Designing a minibinder for a head-to-tail stopper

A phenylalanine sits in a loop of the head-to-tail stopper from Actinomycetes, and a 76-residue minibinder gathers a cluster of nonpolar side chains around its ring. All the structures and binding effects here are computed predictions, and none has been measured.

The target sequence: MGLTGETVTVSRPGGTNRYGDPLPATEHQVTGCVIAPAGSDEQTDRQEQVTRRATVYADVDADVGATDRLVLADGTRWQVIGDPQRYRSPFAPAGVCQVHIERVTG

The starting binder: SLPFTPKAIRDVVEAVEQGGILPVPVEEKKVNERFIERIKDELRRVLRENGVEVRMEAFFMKTGKQPPMLAIVFHN

This is the structural model for those sequences.
């Protein structure tokens, strides 16, 4: 369990057809993701805060876009904020996709 | 140790200047706290030799599609 990432479900809006009818959302999975809360500040020892922002690190070629929502392994739903950022290694053909996300309420 | 060619050094310096992430491929069986600190120290040394002082954090990731790596996050 130590360093194994988690599987994240990507939910992509379907848009509309040419008649204005809504199309269903599509889903797919991205394996091996690492989730980090954004703004990691010290919290009081006995106080819990709901983190509304986080960052997902995924495969450099992960199919994630700015309109997508992510469902994390714990079932929570998050909205992708901005465009995913992709970084490639200068040492080897490897990289990472950084995805900023915000909790979806309701 | 990391293969610091002149191009790789420029790319690392650029990653720091942009506040980005540097992926570093690693062997999973070698990864522990001491190994991670050694990689961070090597990067810190090279960056100092090029006039850059920076804070960095590292975490291991394995996506399944590419080799395991450390993601080095720079904080300006």
């Amino acid at each position: 369990m130590g360093l194994t990432g988690e599987t994240v479900t990507v939910s992509r809006p379907g848009g509309t057809n040419r008649y204005g009818d809504p199309l269903p959302a599509t889903e797919h999975q991205v394996t091996g993701c690492v989730i980090a809360p954004a703004g990691s500040d010290e919290q009081t020892d006995r106080q819990e805060q709901v983190t509304r922002r986080a960052t997902v690190y995924a495969d450099v070629d992960a199919d994630v876009g700015a309109t997508d929502r992510l469902v994390l392994a714990d079932g929570t739903r998050w909205q992708v904020i901005g465009d995913p950022q992709r970084y490639r290694s200068p040492f080897a053909p490897a990289g990472v996709c950084q995805v900023h996300i915000e909790r979806v309420t309701g | 140790s990391l293969p610091f060619t002149p191009k790789a050094i420029r790319d690392v310096v650029e990653a720091v200047e942009q506040g980005g992430i540097l992926p570093v491929p690693v062997e999973e069986k070698k990864v522990n706290e001491r190994f991670i600190e050694r990689i961070k120290d090597e990067l810190r040394r090279v960056l100092r030799e090029n006039g850059v002082e920076v804070r960095m954090e590292a975490f291991f990731m394995k996506t399944g599609k590419q080799p395991p790596m450390l993601a080095i996050v720079f904080h300006n």

That phenylalanine is target F91, surrounded by binder L2, P3, F4, A8, V12, L22 and V24. Nearby, the binder's strands cover target Y57, Y87 and V96, and a binder loop reaches target D59. Each variant below is made from and compared with the parent sequence, meaning the best design up to that point.

K62I appears inconsequential for predicted binding. The lysine, in a binder loop, only grazes target G32, and isoleucine does little more, also brushing target L3 and T4. The parent sequence keeps its lysine.

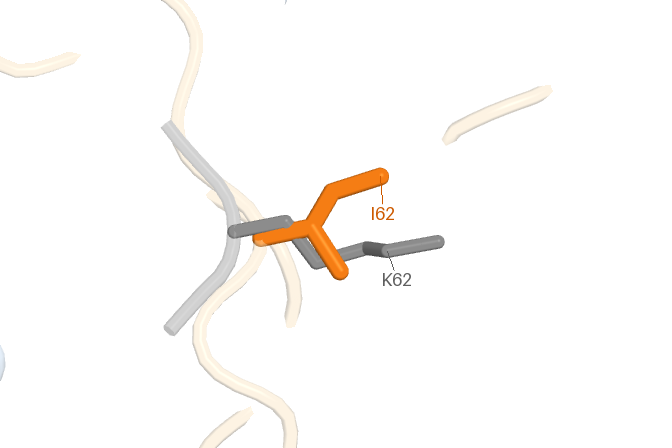
Binder K62I, with the old side chain in gray and the new in orange; target residues, blue in close-ups, are too distant to be drawn here. The close-ups each come from a single predicted structure, whose polar contacts are dashed; the text goes by what most predictions agree on, which may be fewer bonds.

Here's the deal with the F60M variant: it is predicted to bind about the same. Phenylalanine on the binder's second strand rests against target L3, while methionine just skims target L3 and V34. The ring seems dispensable, but the substitution is not kept.

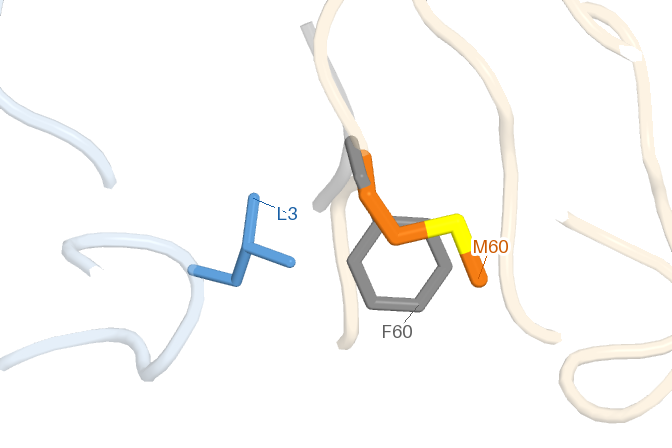
Binder F60M beside target L3.

If the binder is given K65F and Q66T, it is expected to bind no differently. In this loop, phenylalanine stays against target D59 and adds target T31, while the shorter threonine loses glutamine's contact with target A94 and its hydrogen bond to the target G95 backbone. Gains and losses may cancel, and neither substitution is retained.

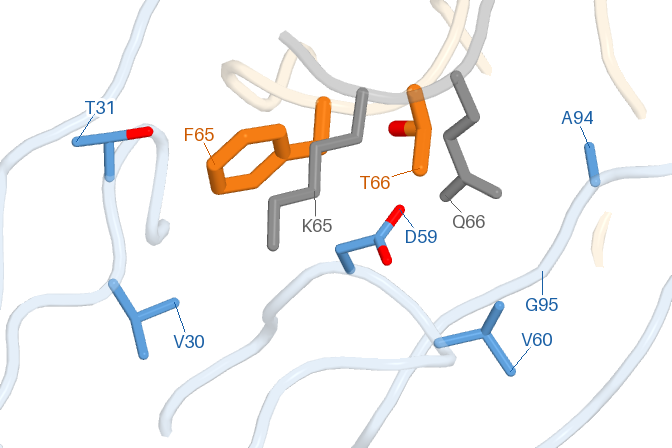
Binder K65F and Q66T with target T31, D59, A94 and G95.

The predicted binding verdict for A15L with V73P: improved. Alanine on the binder's first helix has no steady target contact, but the longer leucine reaches target Y87, whose ring suits a nonpolar partner. On the third strand, proline grazes target Y57 just as valine does. The leucine offers the more obvious explanation, though neither substitution is tested alone. Both enter the parent sequence.

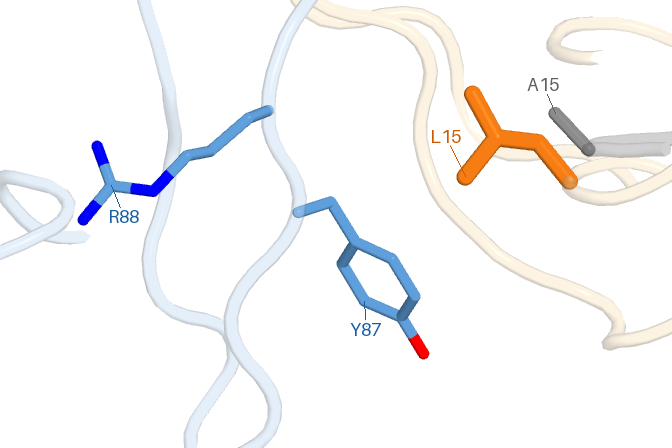
Binder A15L with target Y87 and R88.

L2K is evaluated for its effect on binding, and the computed call is unfavorable. Leucine in the binder's opening loop lies against target F91, whereas lysine finds no lasting partner. A charged side chain probably prefers water to this greasy cluster. Leucine stays.

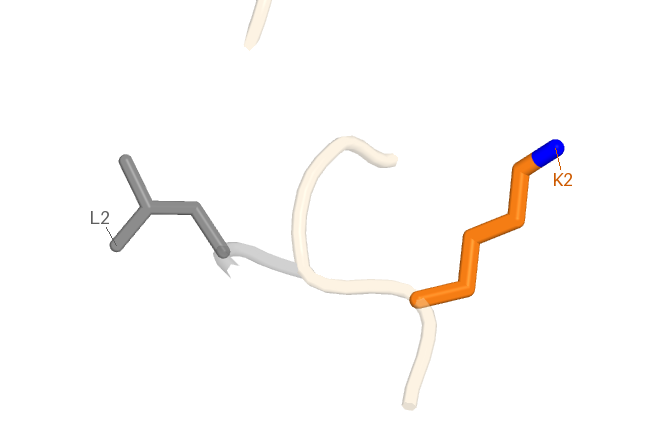
Binder L2K, with the old binder laid onto the new pose and no target residue near enough to draw.

Swap in V16A and M61L, and the design ends up a stronger binder in the prediction. Binder position 16, on the first helix, has no steady target contact either way. On the second strand, leucine keeps methionine's contacts with target Y57, A58 and V96 and adds target V34, while binder F59, F60 and P73 also gain contacts. A branched side chain may fit this nonpolar patch more snugly, but the result belongs to the pair, and both are carried forward.

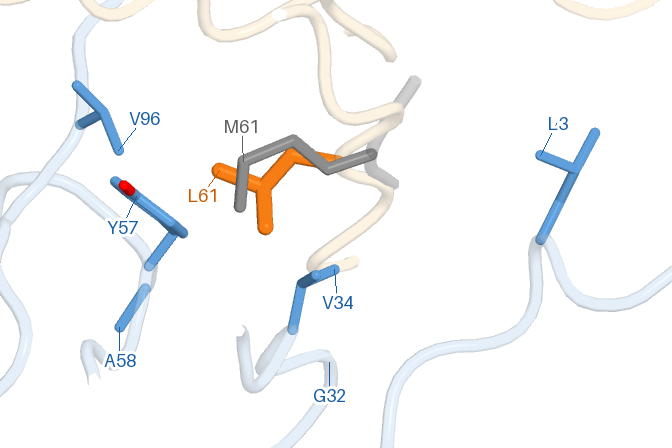
Binder M61L among target V34, Y57, A58 and V96.

P23Y appears severely detrimental to predicted binding. Proline on the binder's first strand nestles against target Y87, R88, S89 and G95. Tyrosine preserves the backbone hydrogen bond to target S89 but lies against target Y87 and V96, and binder L15 and I21 both lose touch with that Y87. The large ring probably cannot fit where the compact proline does, and it is dropped.

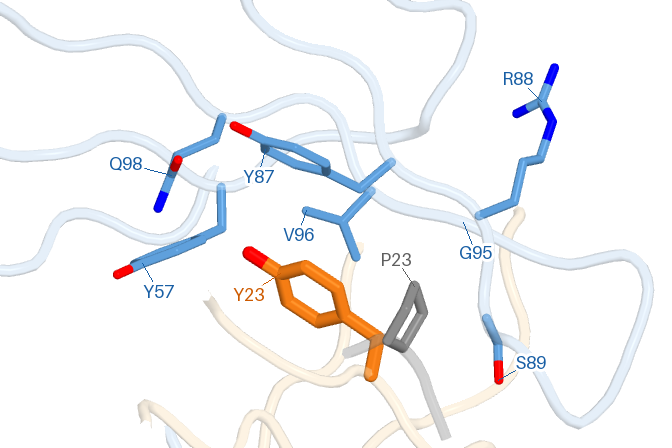
Binder P23Y with target Y87, R88, S89, G95 and V96.

With the I21H variant, the story is much worse predicted binding. Isoleucine on the first strand sits among target Y57, Y87, V96 and Q98. Histidine forms hydrogen bonds to target Y57 and Q98 but loses target V96. Those bonds may not repay the cost of burying a polar ring in a largely nonpolar site. The parent sequence is unchanged.

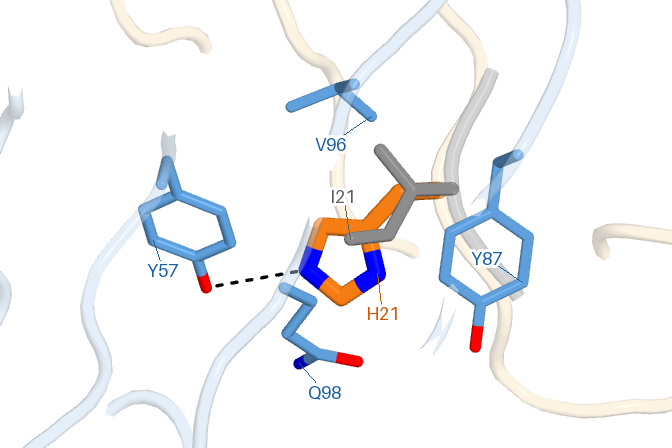
Binder I21H among target Y57, Y87, V96 and Q98.

Given I21V, the binder is expected to bind the target better. Valine touches the same target residues as isoleucine, so the contacts do not explain the gain. Perhaps a side chain one carbon smaller settles in more easily. Valine joins the parent sequence.

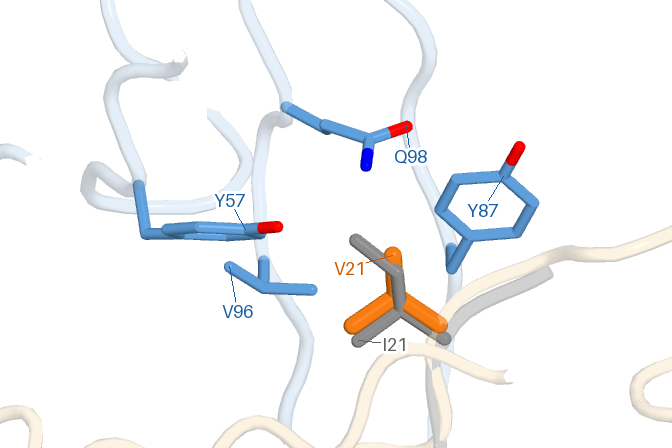
Binder I21V among target Y57, Y87, V96 and Q98.

For L22F with N32H, the computed binding verdict is: worsened. Binder position 32 lies in a loop with no steady target contact. On the first strand, phenylalanine meets target P90 and F91 as leucine does, but binder D11 loses the former, and binder V12 and V24 lose the latter, even as binder P25 gains it. The extra bulk may disturb the cluster, though the histidine could also contribute. Neither is kept.

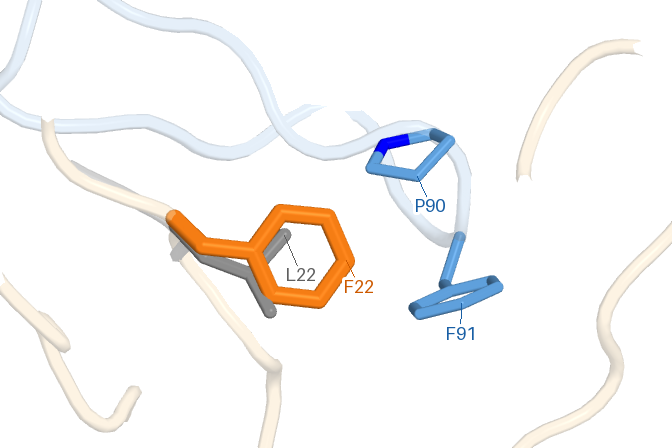
Binder L22F beside target P90 and F91.

When K65R is evaluated, the call on predicted binding is neutral. Both side chains lean on target D59 from the binder's loop, and arginine adds a salt bridge, while binder Q66 loses target A94. Competition from water often makes surface charge pairs worth little, which may apply here. Lysine remains.

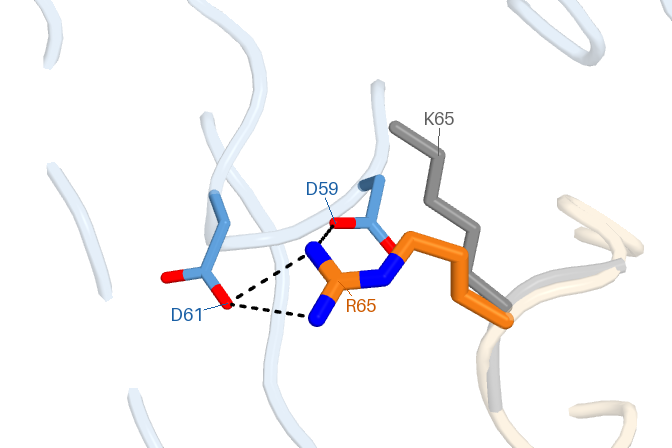
Binder K65R with target D59 and D61.

Put in V21P and F59L, and the result is a weaker predicted binder. Proline keeps valine's target partners, although it lacks the backbone NH that strands often use for pairing. On the second strand, leucine keeps target V34 and Y57 but loses phenylalanine's reach to target A36, and binder L61 slips off target Y57. Either substitution could be responsible, and both are set aside.

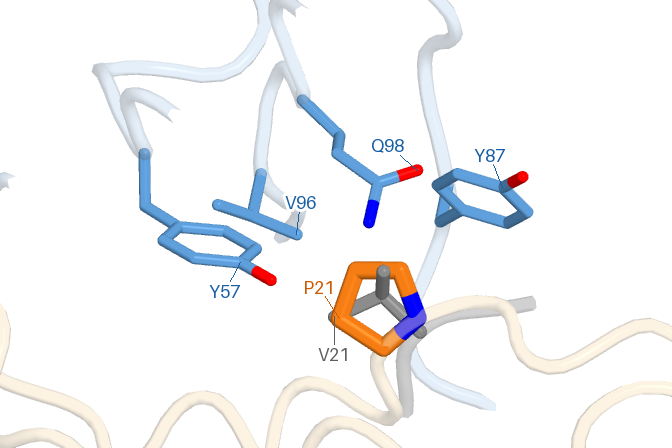
Binder V21P among target Y57, Y87, V96 and Q98.

H75S appears to make no difference to computed binding. Neither histidine nor serine holds a target contact from this loop near the binder's end, which fits the outcome. The parent sequence stands.

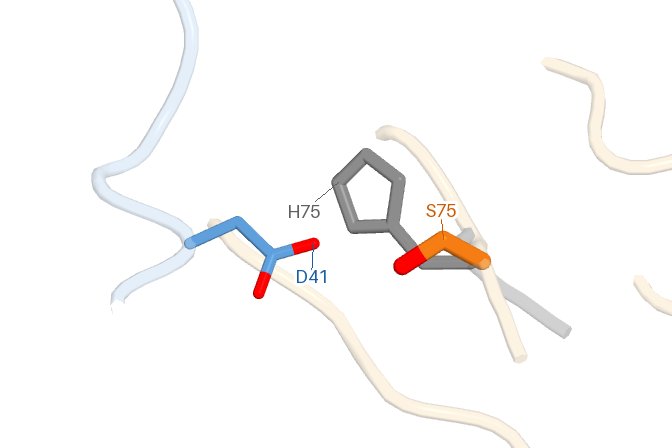
Binder H75S with target D41.

Here's how the variant with L2F and R55L fares: it is predicted to bind far worse. In the parent sequence, binder L2 touches target F91, and binder R55, also in a loop, grazes target D41. The variant cannot be placed reliably on the target, so there are no new contacts to explain the drop or assign blame. Both substitutions are discarded.

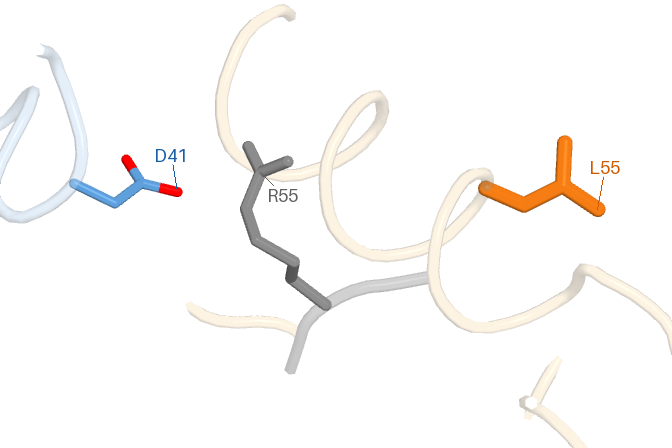
Binder R55L near target D41, with the variant laid onto the earlier design's pose.

If P23Y is made in the parent sequence that now carries V21, the binder is again expected to bind far worse. The backbone hydrogen bond to target S89 survives, but tyrosine gives up proline's contacts with target R88 and V96 and picks up target A94. Similar outcomes in both backgrounds suggest that proline's shape matters, and it stays.

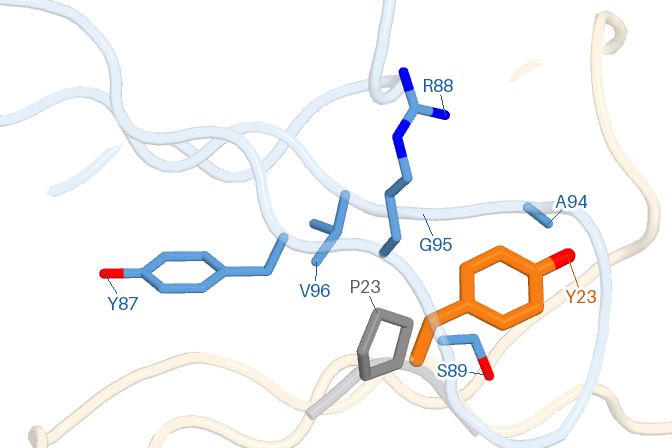
Binder P23Y with target R88, S89, A94, G95 and V96.

The modelled binding verdict for F59L with P73R: worsened. Leucine retains target Y57 but loses target V34 and A36. Arginine trades proline's firm contact with target Y57 for glancing ones with target T55, Y57, Q98 and H100. Thinner nonpolar coverage is a plausible cause, though the two effects cannot be separated, and neither substitution is adopted.

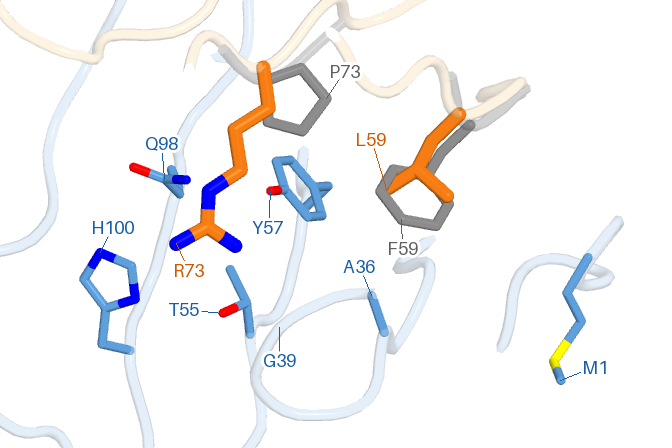
Binder F59L and P73R with target A36, T55, Y57, Q98 and H100.

The best design overall carries A15L, V16A, I21V, M61L and V73P. It is predicted to bind far better than the start, with a confidently modelled interface.

Its sequence: SLPFTPKAIRDVVELAEQGGVLPVPVEEKKVNERFIERIKDELRRVLRENGVEVRMEAFFLKTGKQPPMLAIPFHN

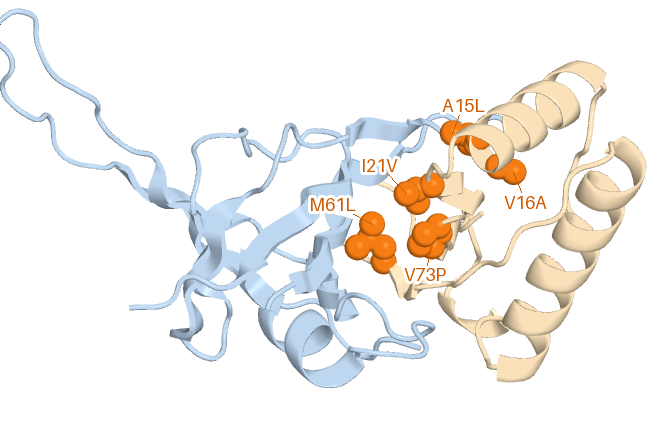
The whole final complex, with the target in pale blue, the binder in pale orange and side chains that differ from the start as orange spheres.

For this target, the predictions favor nonpolar side chains of carefully matched size. Around target P90 and F91, that means an intact cluster with leucines at binder positions 2 and 22. Binder position 23 is best as a compact proline beside target S89, and position 21 as a small branched valine among target Y57, Y87, V96 and Q98. Paired substitutions suggest, less firmly, leucine at binder position 15 to reach target Y87, and phenylalanine at 59 with leucine at 61 to cover target V34 and Y57.

The predictions disfavor lysine at binder position 2, histidine at 21 and tyrosine at 23, and possibly aromatic rings at 2 and 22 or a smaller residue at 59. Binder positions 60, 62, 65, 66 and 75 tolerate the substitutions tried without benefiting. An added salt bridge to target D59 brings no predicted gain, and new hydrogen bonds are no replacement for a close nonpolar fit at the heart of the site.